Student: The target is a PEGA domain-containing protein from Idiomarina, possibly just one domain of it, and the binder is a nanobody.

Target: MKKALLLAASLSLLTTACAYQPHQETQVVDDRPQVSFVWQHDSVDADQAEVYVDGQRFGTVSEFAYPDNAVPVLIGEHVIEVRHGDTVLYSKRDYFGESISYKLEVTND

Starting nanobody: EVQLVESGGGVVQPGGSLRLSCVASRITLDGNYLAWYRQTPGNQRDWLATIGSGGGTFYADSVKGRFTVSRDNAKNTVYLQMNSLRPEDTALYYCRDYLSIYWGQGTLVTVSS

Modelled complex:
Amino acid sequence: MKKALLLAASLSLLTTACAYQPHQETQVVDDRPQVSFVWQHDSVDADQAEVYVDGQRFGTVSEFAYPDNAVPVLIGEHVIEVRHGDTVLYSKRDYFGESISYKLEVTND
Amino acid sequence: EVQLVESGGGVVQPGGSLRLSCVASRITLDGNYLAWYRQTPGNQRDWLATIGSGGGTFYADSVKGRFTVSRDNAKNTVYLQMNSLRPEDTALYYCRDYLSIYWGQGTLVTVSS
Repeated sequence: MKKALLLAASLSLLTTACAYQPHQETQVVDDRPQVSFVWQHDSVDADQAEVYVDGQRFGTVSEFAYPDNAVPVLIGEHVIEVRHGDTVLYSKRDYFGESISYKLEVTND
Repeated sequence: EVQLVESGGGVVQPGGSLRLSCVASRITLDGNYLAWYRQTPGNQRDWLATIGSGGGTFYADSVKGRFTVSRDNAKNTVYLQMNSLRPEDTALYYCRDYLSIYWGQGTLVTVSS
């Protein structure tokens, strides 16, 4: 009698546990800083503006446009530049912290 | 999924040197940049140094001139050479590449007087 009741409760708990377990309990949280760009420059297209992190090219500004896209960076200090050819349109030296999203606005000159 | 393995930690006297290694276990570090960190109990991880795919290096002020990061692509390994070690360098040391969302177990460095 009492053992049959426990078995029924266990079945209910197992189905609930299966619903929770597959994607909530084992998922690793991405703690990398995320950097996105708001493009407000009048004379250069975002497709022609290049993102550099610590002197390395990562792509174009349009590839990392806020709000839908971002470039992850390592936790730590970085110099983030936006370049068009040899011209630096934007430069930021800062510490980029764990699990923080950064919105960088690039304006004219 | 990239996992990095830190090694080369140990016990050393002040003024001594150690070289730490960071090895990717399943994929090449294929031009990605990698950074070294350390952590003491009860504190957040501190960034120490970064090496870029082109070999450019950046250092935190606390280690500049004493620590050197380098890469050996043939061995898929990044090194941290630590010279002139001080008791405050005692910590658990970690490496992390740009693509990783994981921390390894780290390698312990103890600098005891």

Where do they meet?

Tutor: The site spans target loops around D31 and L74 and strands bearing Q56, F58 and E77. The nanobody meets it with all three binding loops, the CDRs, and some framework. Numbering is sequential along each chain, rather than by an antibody scheme. All structures and binding outcomes here are computed, not measured.

Student: Would Y33→W + S53→R, in CDR1 and CDR2, give a firmer hold?

Tutor: No, a far weaker one is predicted. Originally, Y33 rests against target F58, L74 and H78, while S53 hydrogen-bonds to target Q56. The variant has no reliable pose. Either larger side chain could crowd the site.

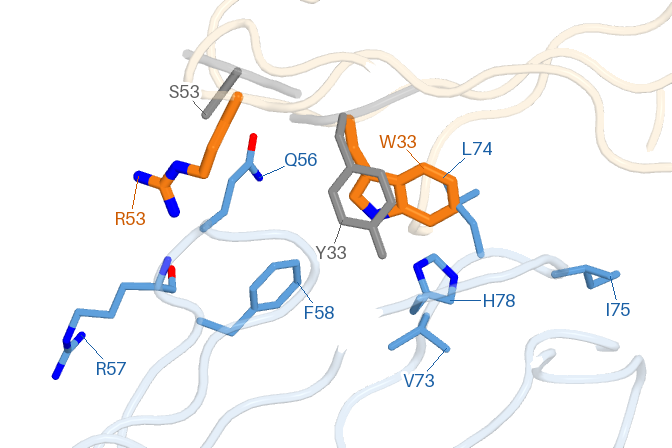
Y33→W + S53→R overlaid on the earlier pose near target Q56, F58 and L74, with old side chains gray, new ones orange and target residues blue. Throughout, dashed lines are the polar contacts of just the one model drawn; the text follows the consensus of the predictions, so the two can differ.

Student: Does G52→N + F58→R, both in CDR2, gain or lose affinity?

Tutor: It likely gains, becoming the best design so far. G52 only grazes target Q56, whereas N52 hydrogen-bonds to the backbone of target D54. Binder F58 merely leans on D54; R58 forms a salt bridge with it and touches target E77, despite the like-charged target R93 nearby. Both suit this acidic patch, though their shares are unknown.

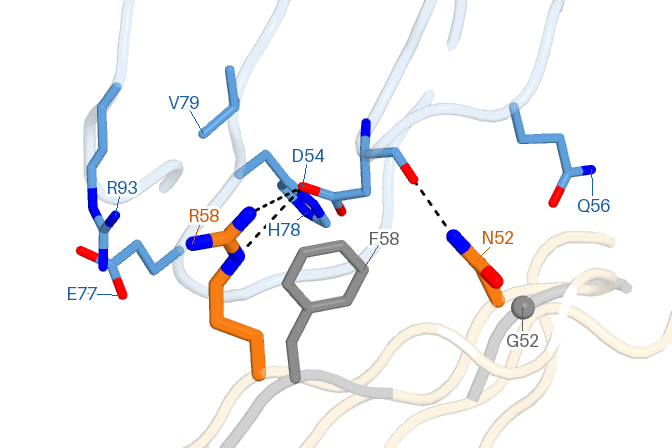
G52→N + F58→R beside target D54, Q56, E77 and R93.

Student: What should we expect from R58→L + R96→M, in CDR2 and CDR3?

Tutor: Much weaker predicted binding. The arginines form salt bridges with target D54 and D31 respectively. Neutral side chains can make neither, which may be why no dependable pose emerges.

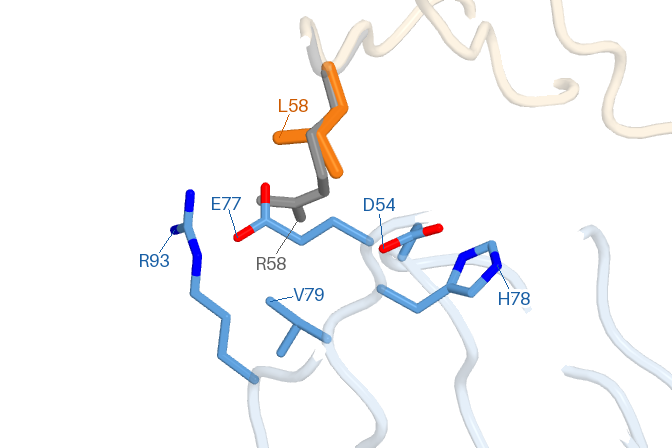
R58→L overlaid on the earlier pose near target D54 and E77.

Student: Is Y33→M an upgrade or a downgrade?

Tutor: A predicted upgrade, and we carry it forward. By now Y33 hydrogen-bonds to target D54 and H78. Methionine gives up those bonds, keeps contact with target V53, F58 and L74, and lies against D54 and Q56. Binder G31 gains a backbone hydrogen bond to Q56, and binder A35 reaches L74. A flexible, nonpolar chain may settle better into this largely hydrophobic patch.

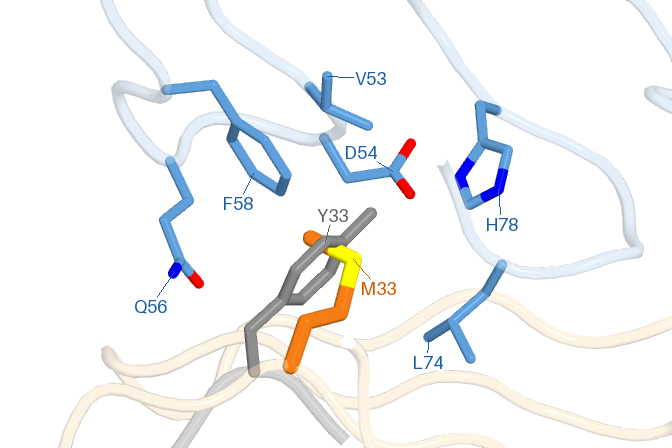
Y33→M among target V53, F58 and L74.

Student: Does Y98→R, in CDR3, compromise binding?

Tutor: Yes, severely, the model suggests, with no convincing pose. Y98 lies against target F58, P72 and V73, and its backbone hydrogen-bonds to target R32. A charged side chain probably suits those nonpolar neighbors poorly.

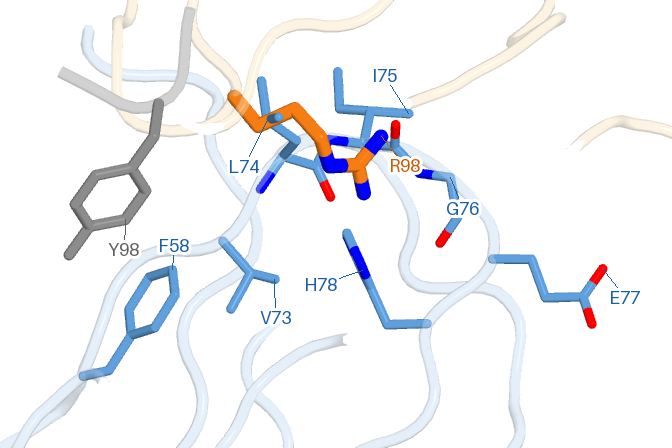
Y98→R overlaid on the earlier pose near target F58, V73 and L74.

Student: Would S53→T + R96→Y grip more firmly?

Tutor: No, far less firmly, by prediction, and its placement is uncertain. Threonine keeps a hydroxyl but adds a branch beside target Q56. Tyrosine cannot reproduce R96's salt bridge to target D31. Either could be responsible.

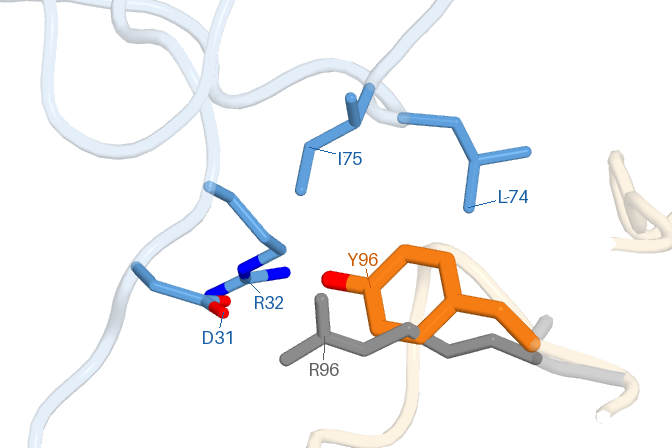
R96→Y overlaid on the earlier pose near target D31 and L74.

Student: Is S53→V + Y98→S likely to gain or lose affinity?

Tutor: Likely to lose a great deal, with no trustworthy pose. Valine lacks the hydroxyl that S53 offers target Q56, and serine lacks the ring that Y98 lays against target F58. The two effects cannot be separated here.

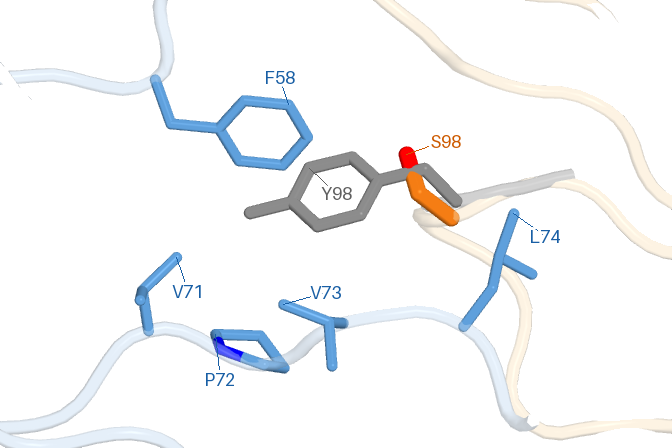
Y98→S overlaid on the earlier pose near target F58 and P72.

Student: What is the expected effect of Y102→W, in CDR3?

Tutor: Essentially no predicted change, so Y102 stays. Both rings rest on target V28, and the larger one finds no new partner.

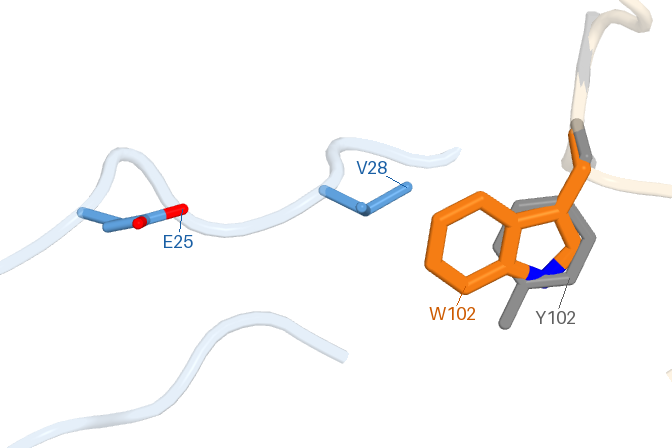
Y102→W beside target E25 and V28.

Student: Upgrade or downgrade for N52→L?

Tutor: A large predicted downgrade. Leucine touches target D54 but cannot hydrogen-bond to its backbone as asparagine does. Binder G31, M33 and A35 also lose contacts with target Q56, V53 and L74 respectively, suggesting that N52 helps seat neighboring CDR1.

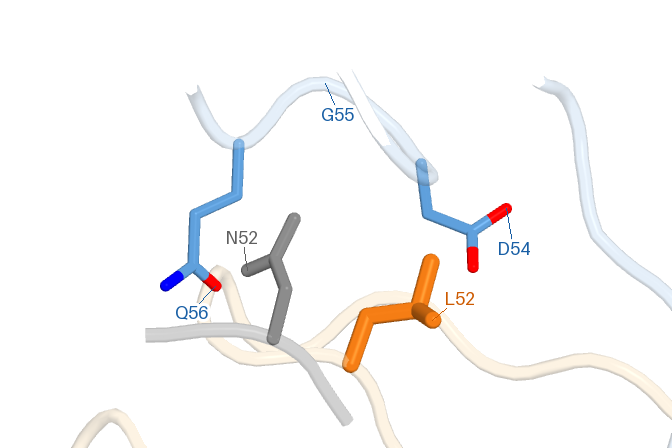
N52→L beside target D54, G55 and Q56.

Student: Does R96→L compromise binding?

Tutor: Yes, heavily in the prediction, which yields no reliable pose. Leucine might preserve R96's contact with target L74, but not its salt bridge to target D31. As this replacement comes alone, it shows that the arginine matters in its own right.

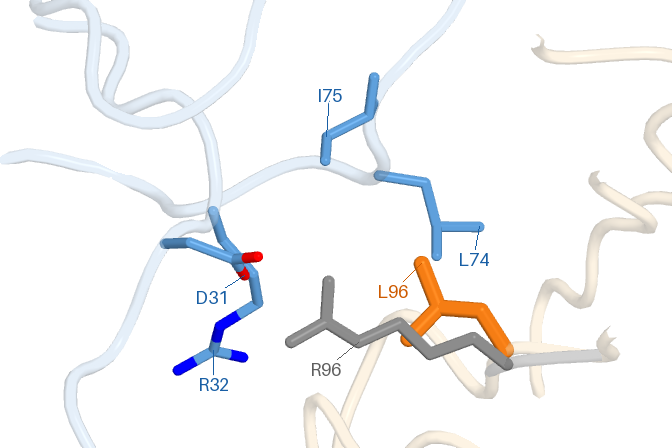
R96→L overlaid on the earlier pose near target D31 and L74.

Student: Would S53→D hold the target more firmly?

Tutor: Yes, it is predicted to, and it becomes the best design so far. D53 keeps the backbone hydrogen bond to target Q56 and rests against it, although serine's side-chain bond disappears. Binder L99 gains a backbone hydrogen bond to target R32, Y98 trades target P72 for L74, and M33 leaves target D54. The local contacts don't explain the gain; a shift in the whole fit might.

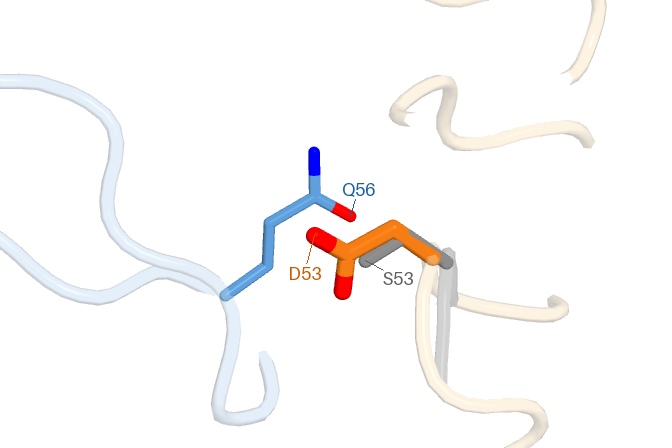
S53→D beside target Q56.

Student: Gain or loss for R96→W?

Tutor: A large loss of affinity is likely, and no credible pose appears. Tryptophan offers plenty of surface but no positive charge, so the missing salt bridge to target D31 is again a plausible cause.

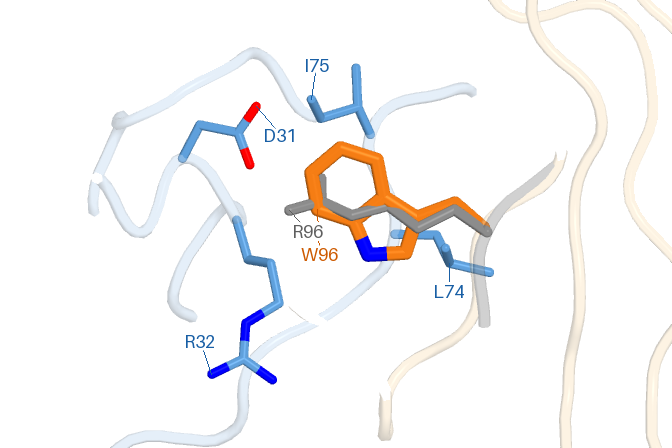
R96→W overlaid on the earlier pose near target D31 and R32.

Student: What should T50→Y + S100→T, in CDR2 and CDR3, do?

Tutor: It is expected to diminish binding greatly. T50 only brushes target D54 and L74, whereas Y50 presses against D54, E77 and H78. Position 100 skims target R32 either way. The contacts don't explain the drop, but added contact is evidently no guarantee of improvement.

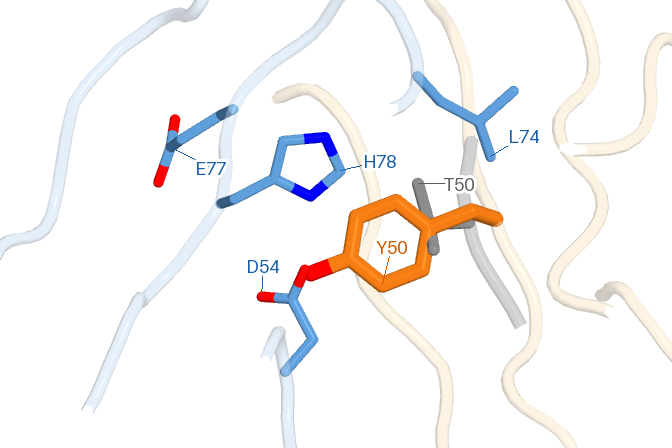
T50→Y near target D54, E77 and H78.

Student: Is R96→G an upgrade or a downgrade?

Tutor: A steep downgrade in the model. Glycine hardly reaches target L74, and binder R45 takes over the salt bridge to target D31. Meanwhile Y98 slips from L74 back to target P72, A35 loses L74, and L99 loses its bond to target R32. Apparently a positive charge from elsewhere cannot preserve the same fit.

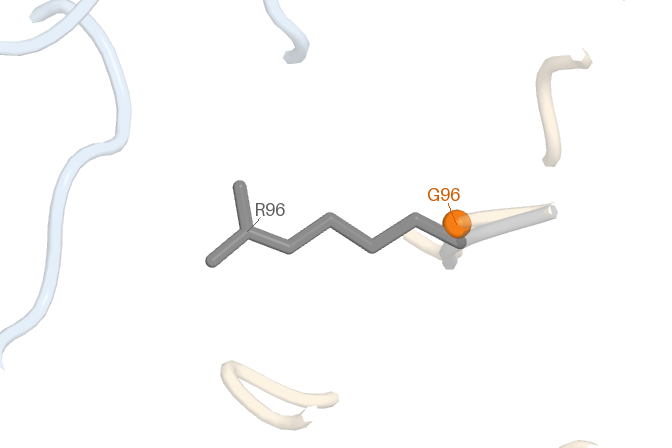
R96→G with the old binder laid onto the new pose, and no target residue near enough to draw.

Student: Does M33→K + S100→L compromise binding?

Tutor: Yes, badly, according to the prediction, with no dependable pose. Lysine would bring a charge to where M33 meets target V53, F58 and L74. That is a plausible cause, but leucine at 100, where serine only skims target R32, may contribute.

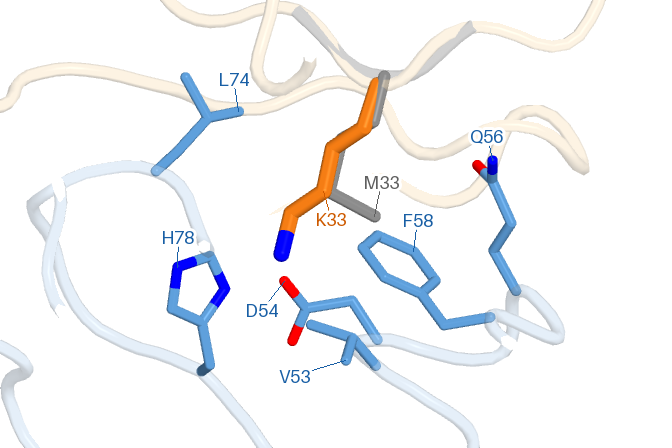
M33→K overlaid on the earlier pose near target V53, F58 and L74.

Student: Would A35→R + L99→M, in CDR1 and CDR3, hold more firmly?

Tutor: No, the predicted hold is far weaker, and the pose is unresolved. Small A35 sits against target L74, where arginine may not fit. L99 binds target R32 through its backbone, which methionine could also do. That makes arginine the likelier cause, though it isn't tested alone.

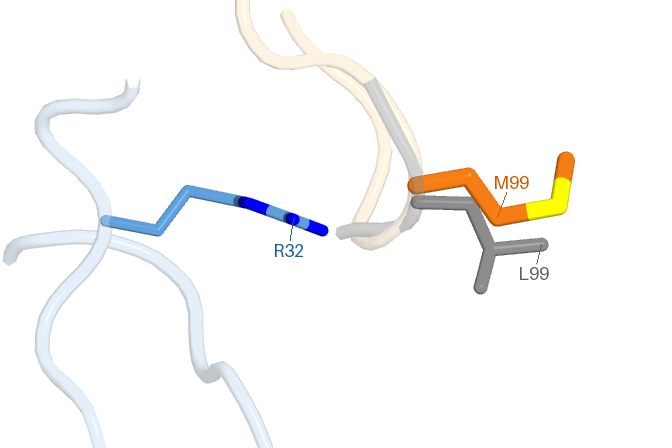
L99→M overlaid on the earlier pose near target R32.

Student: Which design is best overall?

Tutor: The one carrying Y33→M + G52→N + S53→D + F58→R. It is predicted to bind far better than the start, with a confidently modelled interface.

Final nanobody: EVQLVESGGGVVQPGGSLRLSCVASRITLDGNMLAWYRQTPGNQRDWLATINDGGGTRYADSVKGRFTVSRDNAKNTVYLQMNSLRPEDTALYYCRDYLSIYWGQGTLVTVSS

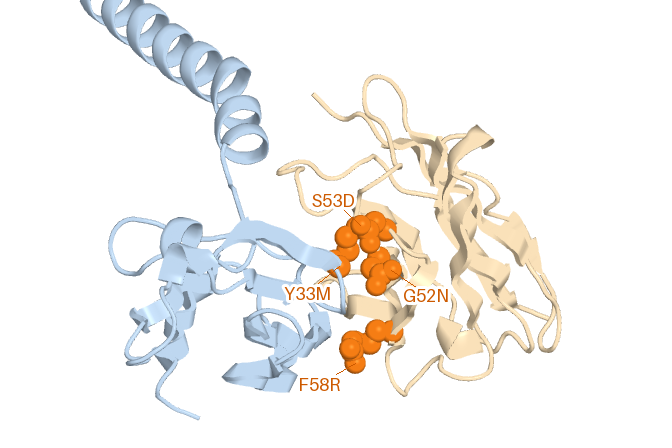
The final complex, with the target pale blue, the binder pale orange and side chains that differ from the start as orange spheres.

Student: So what does this target want from a binder?

Tutor: The predictions favor a nonpolar center flanked by polar anchors. Binder M33, small A35 and aromatic Y98 share target L74, with M33 and Y98 also covering target F58. Binder R96 pairs with target D31, and R58 with target D54 and E77. N52 supplies a hydrogen bond to D54's backbone, while aspartate is favored over serine at 53, beside target Q56.

The backbones of binder Y98 and L99 hold target R32. In the framework, Y37 and W103 hydrogen-bond to target I75 and D31, and W47 lies against target G76, E77 and Y95, though none of these three is varied. Position 102 accepts tyrosine or tryptophan.

The clearest things to avoid are removing R96, putting leucine at 52 and putting arginine at 98. Lysine at 33 and bulky side chains at 33, 35 or 50 also look unfavorable, but that evidence comes largely from paired replacements.